# Reading an antibody interface, variant by variant

The target is a DUF2188 domain-containing protein from an Actinomycetes bacterium, and the binder is an antibody Fv. All structures and effects here come from computation, not from experiment.

Target: MNDLDQANRYLVRVERARDGWEVRILDPHGSVVWTRHCSGEAEARTFASTVRQHVYWLSSEKFREYYRLDGDQVAGEAD

Starting design: VH: DVQLQESGPGLVKPSQSLSLTCSVTGYVDESYFFDNWIRQFPGNKLEWMGYIEADGMVNYNPSLKNRVSITRDTSKNQFFLKLNSVTAEDTARYYCTRDSSYKAYWGQGTLVTVSA VL: DIVMTQSQKFMSTSVGDRVSITCKASQNVFGLLAWYQQKPGQSPKLLIYSAETRGTGVPDRFTGSGSGTDFTLTINNMKSEDLADYFCQQLLTPPYTFGAGTKLELK

Structure prediction before any mutation:
């Protein structure tokens, strides 16, 4: 197994919403698999940056476990 | 491969600002990366100061929040640390780093002494 | 802030030994843990990320284990070039804090 086989390929997007901002995790196929609401743009972008850190520092398997991506969609309350 | 090198003044007076440059050479094929500043105090304790992402998003150590600024000049392949209002407690070896999807690159570090 | 505790500041060992260095987080860090090696006069080098995944070019004798709050770096078949300081870091939430380090010395 080489490092590229364990590379985490999830994407993180920040989107404007009707009453605030959303941080979204997308799978490699472009489907939204996780969302979190934030009241302000700065909060959303800071949180998204933290999620991108998790993309880089976790294997794909541990990333899916942490955000509970293999089950039903879970709001961003996981720690 | 990627190489990082810190540069800047080694001696700074209290209450002034510390300014450092990280010069990045070489090539890495990546869509995301994090450029960090990390310092090591006398006694070897390491402290993460903050990073700037490939797209310019910054994230800072809250203990440094009003003193630290990290910026980038993409045309020169450089990123910068500015630390305001320094005291003797800011004396440390300062490292710049780049985190990519499968590698972590560190500069050699530069010693900064804060002394009257 | 998440406090990372390396309870052993110094460890005495011999070439060929199996050495285990521990790191404890003050709260669950969910495998968001890295290990670094720092040899005298050098910058830190990434050994392990995601608690158990070896970085590029890291020898097989280095293994990471643990989850939650308790983590271990194990060096099998200790070599003289492994004499260094070893640091853990949590990557769960800012500030991304380090342990105080463990210095590995010859007996």
């Amino acid at each position: 197994m080489n490092d590229l086989d364990q590379a985490n390929r999830y994407l993180v997007r920040v989107e404007r919403a009707r009453d605030g901002w959303e941080v979204r995790i997308l799978d490699p196929h472009g489907s939204v698999v996780w969302t979190r609401h934030c009241s302000g743009e700065a909060e959303a972008r800071t949180f998204a940056s933290t999620v991108r850190q998790h993309v880089y520092w976790l294997s794909s398997e541990k990333f899916r476990e942490y955000y509970r991506l293999d089950g039903d969609q879970v709001a961003g309350e996981a720690d | 491969d990627v190489q990082l090198q810190e540069s800047g003044p080694g001696l700074v007076k209290p209450s002034q600002s510390l300014s450092l440059t990280c010069s990045v050479t070489g090539y890495v094929d990546e869509s995301y990366f994090f450029d960090n500043w990390i310092r090591q105090f006398p006694g070897n304790k390491l402290e993460w100061m903050g990073y700037i992402e490939a797209d310019g998003m910054v994230n800072y150590n809250p203990s440094l929040k009003n003193r630290v600024s990290i910026t980038r000049d993409t045309s020169k392949n450089q990123f910068f640390l500015k630390l305001n209002s320094v005291t003797a407690e800011d004396t440390a070896r300062y490292y710049c780093t780049r985190d990519s999807s499968y590698k972590a690159y560190w500069g050699q570090g530069t010693l900064v002494t804060v002394s009257a | 802030d998440i406090v990372m505790t390396q309870s052993q500041k110094f460890m005495s060992t011999s070439v060929g030994d199996r050495v285990s260095i521990t790191c404890k987080a003050s709260q669950n860090v969910f495998g968001l843990l890295a290990w670094y090696q720092q040899k005298p006069g050098q910058s830190p080098k990434l050994l392990i990320y995601s608690a158990e995944t070896r970085g590029t070019g890291v020898p097989d004798r280095f293994t990471g284990s643990g989850s939650g709050t308790d983590f271990t770096l194990t060096i099998n078949n200790m070599k003289s070039e492994d004499l260094a300081d070893y640091f853990c870091q949590q990557l769960l939430t800012p500030p991304y804090t380090f342990g105080a380090g463990t210095k590995l010395e010859l007996k």

Numbering is sequential along each chain, rather than by an antibody convention. The heavy chain lies along the target helix bearing Arg45, Ser49, Arg52 and Gln53. Target Trp57 nestles among heavy Asp99 and light Leu32, Ala34, Leu46, Tyr49 and Leu91. The light chain also reaches target Lys62 and Tyr66.

## Variant 1

Heavy p.Glu53Asp and p.Met57Val shorten CDR-H2 side chains. Glu53 hydrogen-bonds to target Ser49 and pairs with Arg52, while Met57 rests on target Arg45 and Thr46.

The binder's predicted hold tightens, and this becomes the working design. Heavy Asp53 keeps the Ser49 bond, and Val57 meets target Arg45 and Ser49. Heavy Asp55 takes over the Arg52 salt bridge and bonds to Arg45 through its backbone. Shorter side chains may let the loop settle closer.

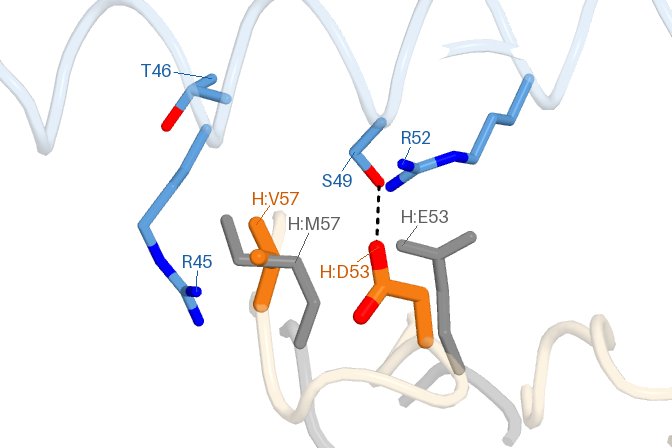
Heavy p.Glu53Asp and p.Met57Val near target Arg45, Thr46, Ser49 and Arg52, with old side chains gray, new ones orange and target residues blue. The close-ups each come from a single predicted structure, whose polar contacts are dashed; the text follows the consensus of the predictions, so the two can differ.

## Variant 2

Heavy p.Tyr51Asn and p.Tyr102Gly join light p.Thr53Asp and p.Leu92Pro. Tyr51 (CDR-H2) contacts target Ser49 and Gln53, and Tyr102 (CDR-H3) contacts Ala7, Asn8, Val55 and Tyr56. Thr53 (CDR-L2) is peripheral, while Leu92 (CDR-L3) meets target His54 and Tyr66.

In this model, the binder appears far worse at binding. Both replacements for tyrosine scarcely reach the target, and light Pro92 leaves Tyr66. Lost packing and hydrogen bonds probably add up.

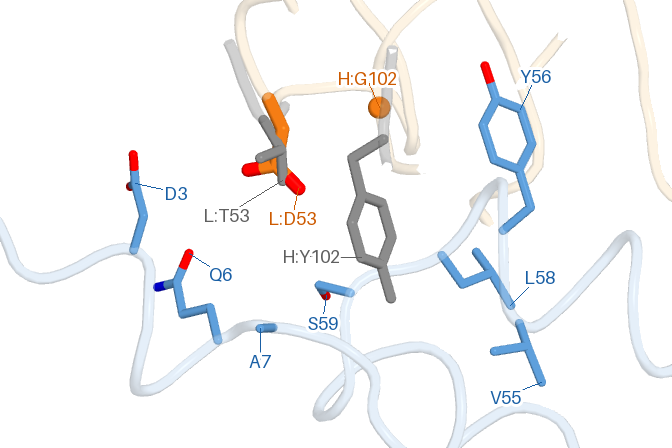
Heavy p.Tyr102Gly and light p.Thr53Asp near target Gln6, Ala7, Val55, Tyr56 and Ser59.

## Variant 3

Heavy p.Asn59His, p.Ser100Gly and p.Tyr102Trp accompany light p.Ser50Lys. Asn59 (CDR-H2) grazes target Thr46 and Thr50, and Ser100 (CDR-H3) grazes Tyr56. Ser50 (CDR-L2) fits against target Trp57, Leu58 and Ser59, hydrogen-bonding to their stretch of backbone.

Predicted engagement wanes sharply. The binder shifts, heavy Trp102 and light Lys50 both press on target Trp57, and the Ser50 bonds vanish. Added bulk may be crowding this site.

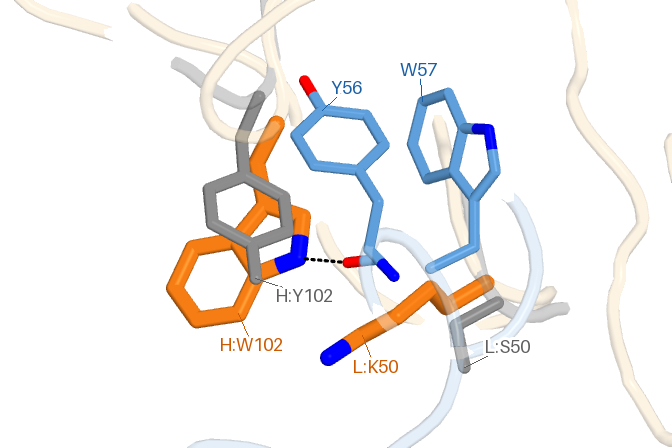
Heavy p.Tyr102Trp and light p.Ser50Lys near target Tyr56 and Trp57, with the old binder laid onto the new pose.

## Variant 4

The substitutions are heavy p.Phe34Asn and p.Ser100Thr with light p.Tyr49Ser and p.Ser50Gly. Phe34 (CDR-H1) covers target Arg52, Gln53 and Tyr56, while framework Tyr49 flanks Trp57.

The set is predicted to be detrimental to binding. Heavy Asn34 bonds to target Gln53 but leaves Arg52, and light Gly50 keeps only the backbone bond to Trp57. The smaller residues probably fill the interface less well.

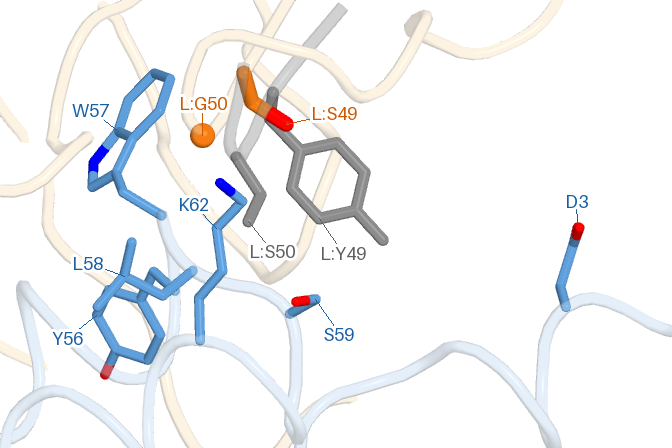
Light p.Tyr49Ser and p.Ser50Gly near target Trp57, Leu58 and Ser59.

## Variant 5

The light chain receives p.Gly31Phe, p.Tyr49Arg, p.Thr56Ser and p.Leu92Gly. Gly31 (CDR-L1) skims target Leu58 and Lys62, and Thr56 (CDR-L2) has no lasting contact.

The modelled hold loosens. Light Phe31 reaches target Lys62, but Gly92 gives up His54 bonding and Tyr66 packing, and Leu32 leaves Trp57. Gains at the rim seem not to repay central losses.

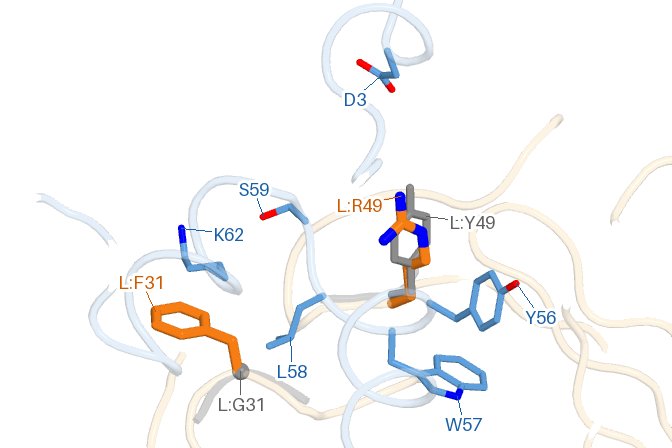
Light p.Gly31Phe and p.Tyr49Arg near target Trp57, Leu58 and Lys62.

## Variant 6

Heavy p.Asp53Asn and p.Ser100Tyr come with light p.Ser50Gly and p.Tyr96Val. Tyr96 (CDR-L3) leans on target Gln53.

The model leaves the binder much worse at binding. Heavy Asn53 retains the bond to target Ser49, but light Gly50 almost loses the target and Val96 loses steady contact. Both chains shed packing, which may explain the drop.

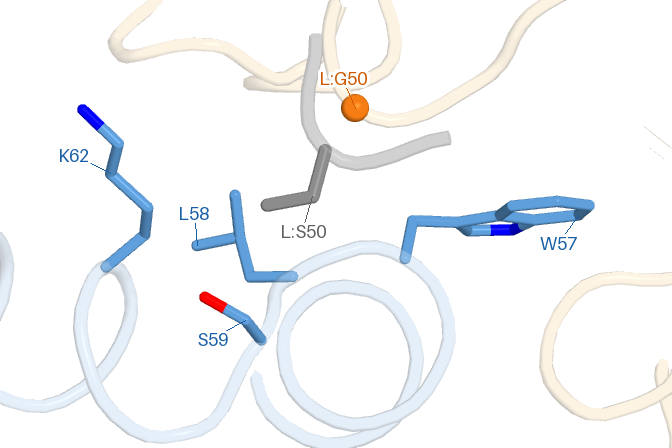
Light p.Ser50Gly near target Trp57, Leu58, Ser59 and Lys62.

## Variant 7

Heavy p.Asp99Tyr (CDR-H3) and light p.Ala34Val (CDR-L1) enlarge residues that touch target Trp57.

Computed engagement wanes. Both still touch Trp57, but heavy Tyr51 slips off target Gln53 and light Ser50 loses packing on Ser59. The pocket may have little spare room.

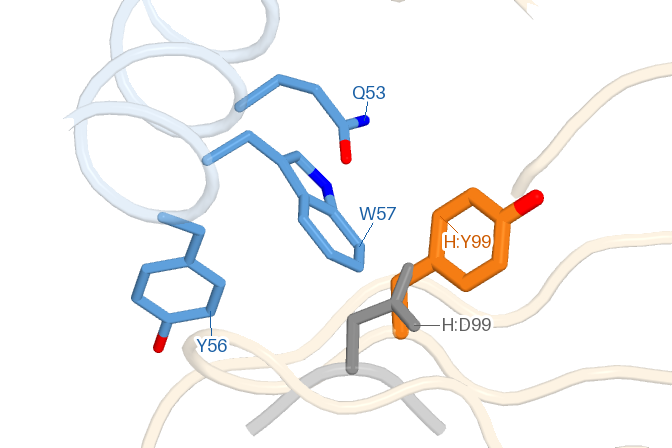
Heavy p.Asp99Tyr near target Gln53, Tyr56 and Trp57.

## Variant 8

Light p.Arg54Thr alters a CDR-L2 residue that brushes target Asp3, and p.Leu92Phe alters the partner of target His54 and Tyr66.

The pair is predicted to harm binding. Light Phe92 keeps those contacts and adds packing on His54, so the contacts do not explain the decline.

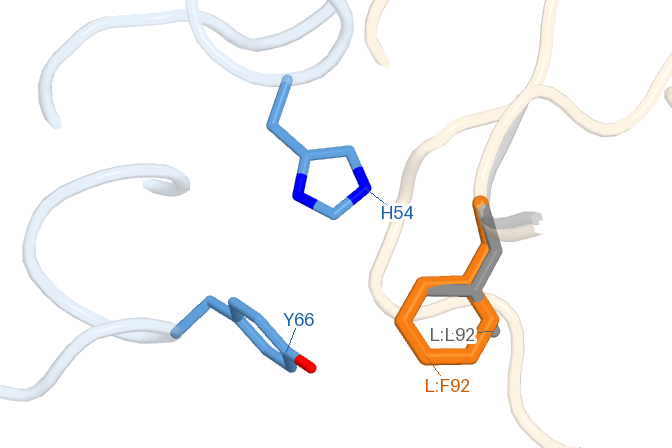
Light p.Leu92Phe near target His54 and Tyr66.

## Variant 9

Heavy p.Asp53Asn returns with light p.Ala34Met, p.Arg54Asn and p.Thr56Asn. Asp53 bonds to target Ser49, Ala34 borders Trp57, and the others are peripheral.

The predicted hold loosens greatly. The Ser49 bond survives, yet heavy Tyr51, Asp55 and Val57 each lose contact along the helix. Removing the charge or crowding Trp57 could be responsible.

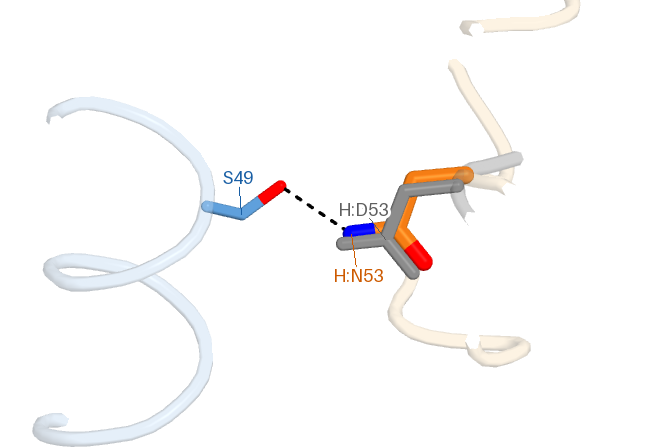
Heavy p.Asp53Asn beside target Ser49.

## Variant 10

Heavy p.Tyr32Leu and p.Phe34Tyr join light p.Ser50Asn and p.Thr53Arg. Tyr32 (CDR-H1) rests on target Arg52 and hydrogen-bonds to it.

In this model, binding appears worse. The binder moves, and heavy Tyr34 bonds to the target backbone at Ser49 and Gln53. However, heavy positions 32, 34 and 55 all release Arg52, a plausible cost.

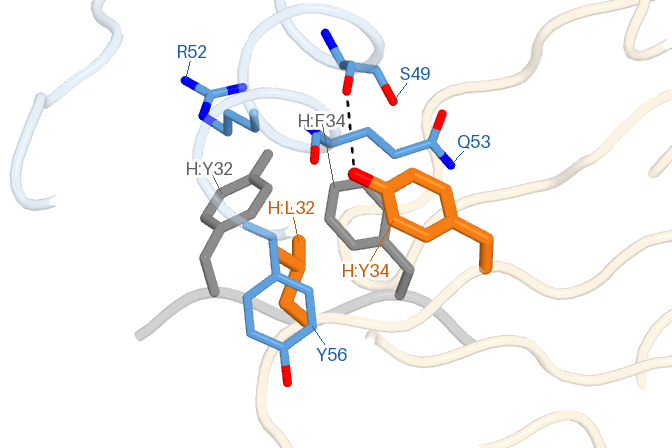
Heavy p.Tyr32Leu and p.Phe34Tyr near target Ser49, Arg52, Gln53 and Tyr56.

## Variant 11

Heavy p.Tyr102Arg and p.Lys103Arg accompany light p.Glu52Asp and p.Tyr96Leu. Lys103 (CDR-H3) has no stable partner, while Glu52 (CDR-L2) pairs with target Lys62.

Predicted engagement persists about unchanged, and the working design stays. Heavy Arg102 bonds to the target backbone at Val55 and Tyr56, perhaps offsetting the lost tyrosine contacts. Light Asp52 preserves the salt bridge, while Leu96 hardly reaches target Gln53.

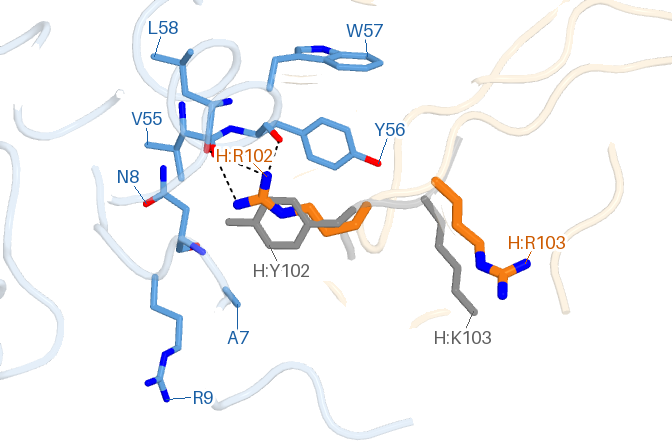
Heavy p.Tyr102Arg and p.Lys103Arg near target Ala7, Asn8, Val55 and Tyr56.

## Variant 12

Heavy p.Asp55Arg changes the CDR-H2 partner of target Arg45 and Arg52. Light p.Gly55Glu changes a CDR-L2 position without steady contact.

The pair is predicted to be strongly detrimental to binding. Heavy Arg55 puts positive charge beside target Arg52, while light Glu55 finds no partner. Repulsion replacing a salt bridge is the likeliest cause.

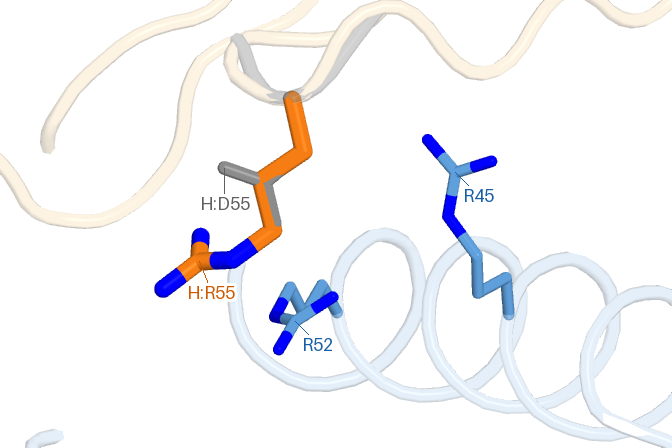
Heavy p.Asp55Arg near target Arg45 and Arg52.

## Variant 13

Heavy p.Lys103Arg comes with light p.Phe30His, p.Gly31Ser and p.Tyr96Leu. Phe30 (CDR-L1) lies against target Tyr66.

The modelled hold is essentially unchanged, and nothing is carried forward. Light His30 still meets Tyr66, Ser31 reaches target Lys62, and Leu96 again recedes from Gln53. These positions seem to tolerate some change.

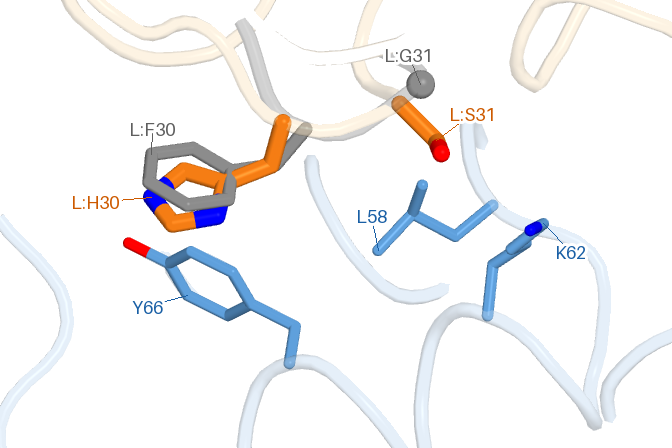
Light p.Phe30His and p.Gly31Ser near target Leu58, Lys62 and Tyr66.

## Variant 14

Heavy p.Phe34Tyr and p.Asp55Gln both alter partners of target Arg52. Light p.Glu52Asp and p.Thr53His alter residues near target Lys62 and Ser59, respectively.

The model suggests poorer binding. Heavy Tyr34 adds hydrogen bonds and light His53 packs on Ser59, but neutral heavy Gln55 cannot form the Arg52 salt bridge. That loss probably outweighs the additions.

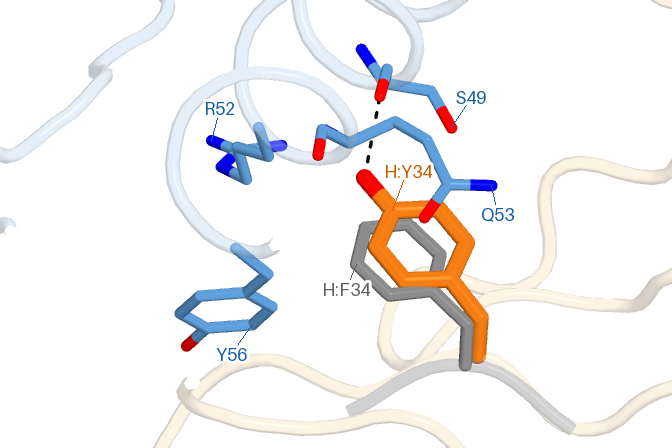
Heavy p.Phe34Tyr near target Ser49, Arg52, Gln53 and Tyr56.

## Variant 15

Heavy p.Asn59Ile, p.Ser100Gln and p.Tyr102Arg join light p.Leu92Asp. Asn59 and Ser100 make only glancing contact, Tyr102 spans target Ala7, Asn8, Val55 and Tyr56, and Leu92 meets His54 and Tyr66.

Predicted engagement intensifies, and this becomes the working design. Heavy Ile59 packs on target Thr46, the Gln100 backbone bonds to Tyr56, and Arg102 bonds to the backbone of Val55, Tyr56 and Leu58. Light Asp92 keeps the His54 bond and adds one to Tyr66. Arginine suits exposed carbonyls at a helix end, but it also appears in the neutral variant 11, so credit belongs to the combination.

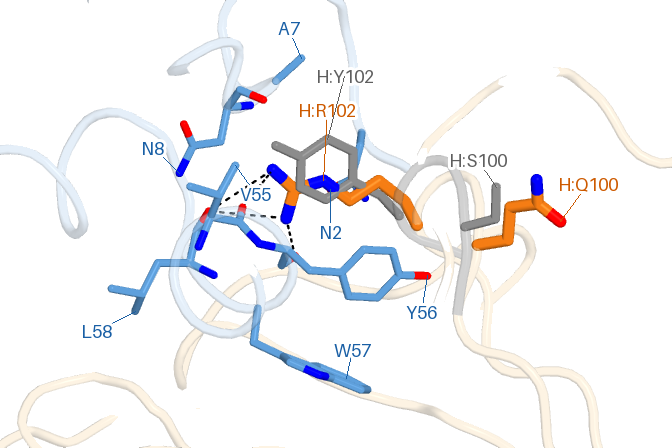
Heavy p.Ser100Gln and p.Tyr102Arg near target Asn8, Val55, Tyr56 and Leu58.

## What this target asks of a binder

Variant 15 is the best design overall and is predicted to bind far better than the start. It carries heavy p.Glu53Asp, p.Met57Val, p.Asn59Ile, p.Ser100Gln and p.Tyr102Arg, with light p.Leu92Asp.

Final design: VH: DVQLQESGPGLVKPSQSLSLTCSVTGYVDESYFFDNWIRQFPGNKLEWMGYIDADGVVIYNPSLKNRVSITRDTSKNQFFLKLNSVTAEDTARYYCTRDQSRKAYWGQGTLVTVSA VL: DIVMTQSQKFMSTSVGDRVSITCKASQNVFGLLAWYQQKPGQSPKLLIYSAETRGTGVPDRFTGSGSGTDFTLTINNMKSEDLADYFCQQLDTPPYTFGAGTKLELK

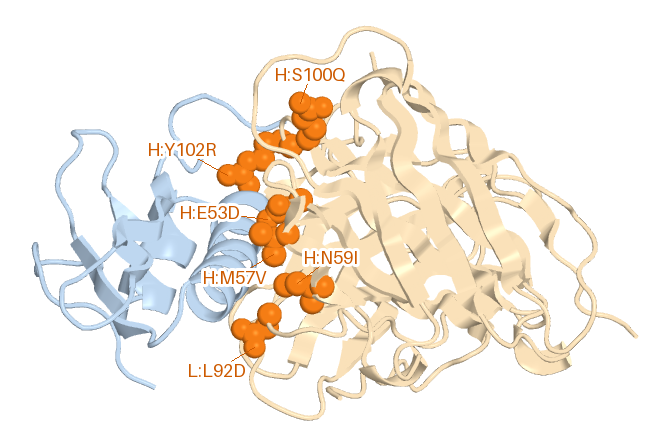
The final complex, with the target pale blue, the binder pale orange and the changed side chains as orange spheres.

Substitutions always come in groups, so preferences at single positions are inferences. Along the target helix from Arg45 to Gln53, the predictions favor short acidic residues at heavy 53 and 55, aromatic Tyr32, Phe34 and Tyr51, and branched hydrophobic residues at heavy 57 and 59. Near the helix end, they favor heavy Gln100 with Arg102, which donates hydrogen bonds to the target backbone.

Around target Trp57, they favor keeping heavy Asp99 and light Leu32, Ala34, Leu46, Tyr49, Ser50 and Leu91. Target Lys62 is paired with an acid at light 52, and target Tyr66 with a ring at light 30 and a hydrogen-bonding aspartate at light 92.

The predictions argue against removing or reversing the negative charge near target Arg52, adding bulk around Trp57, and replacing light Ser50.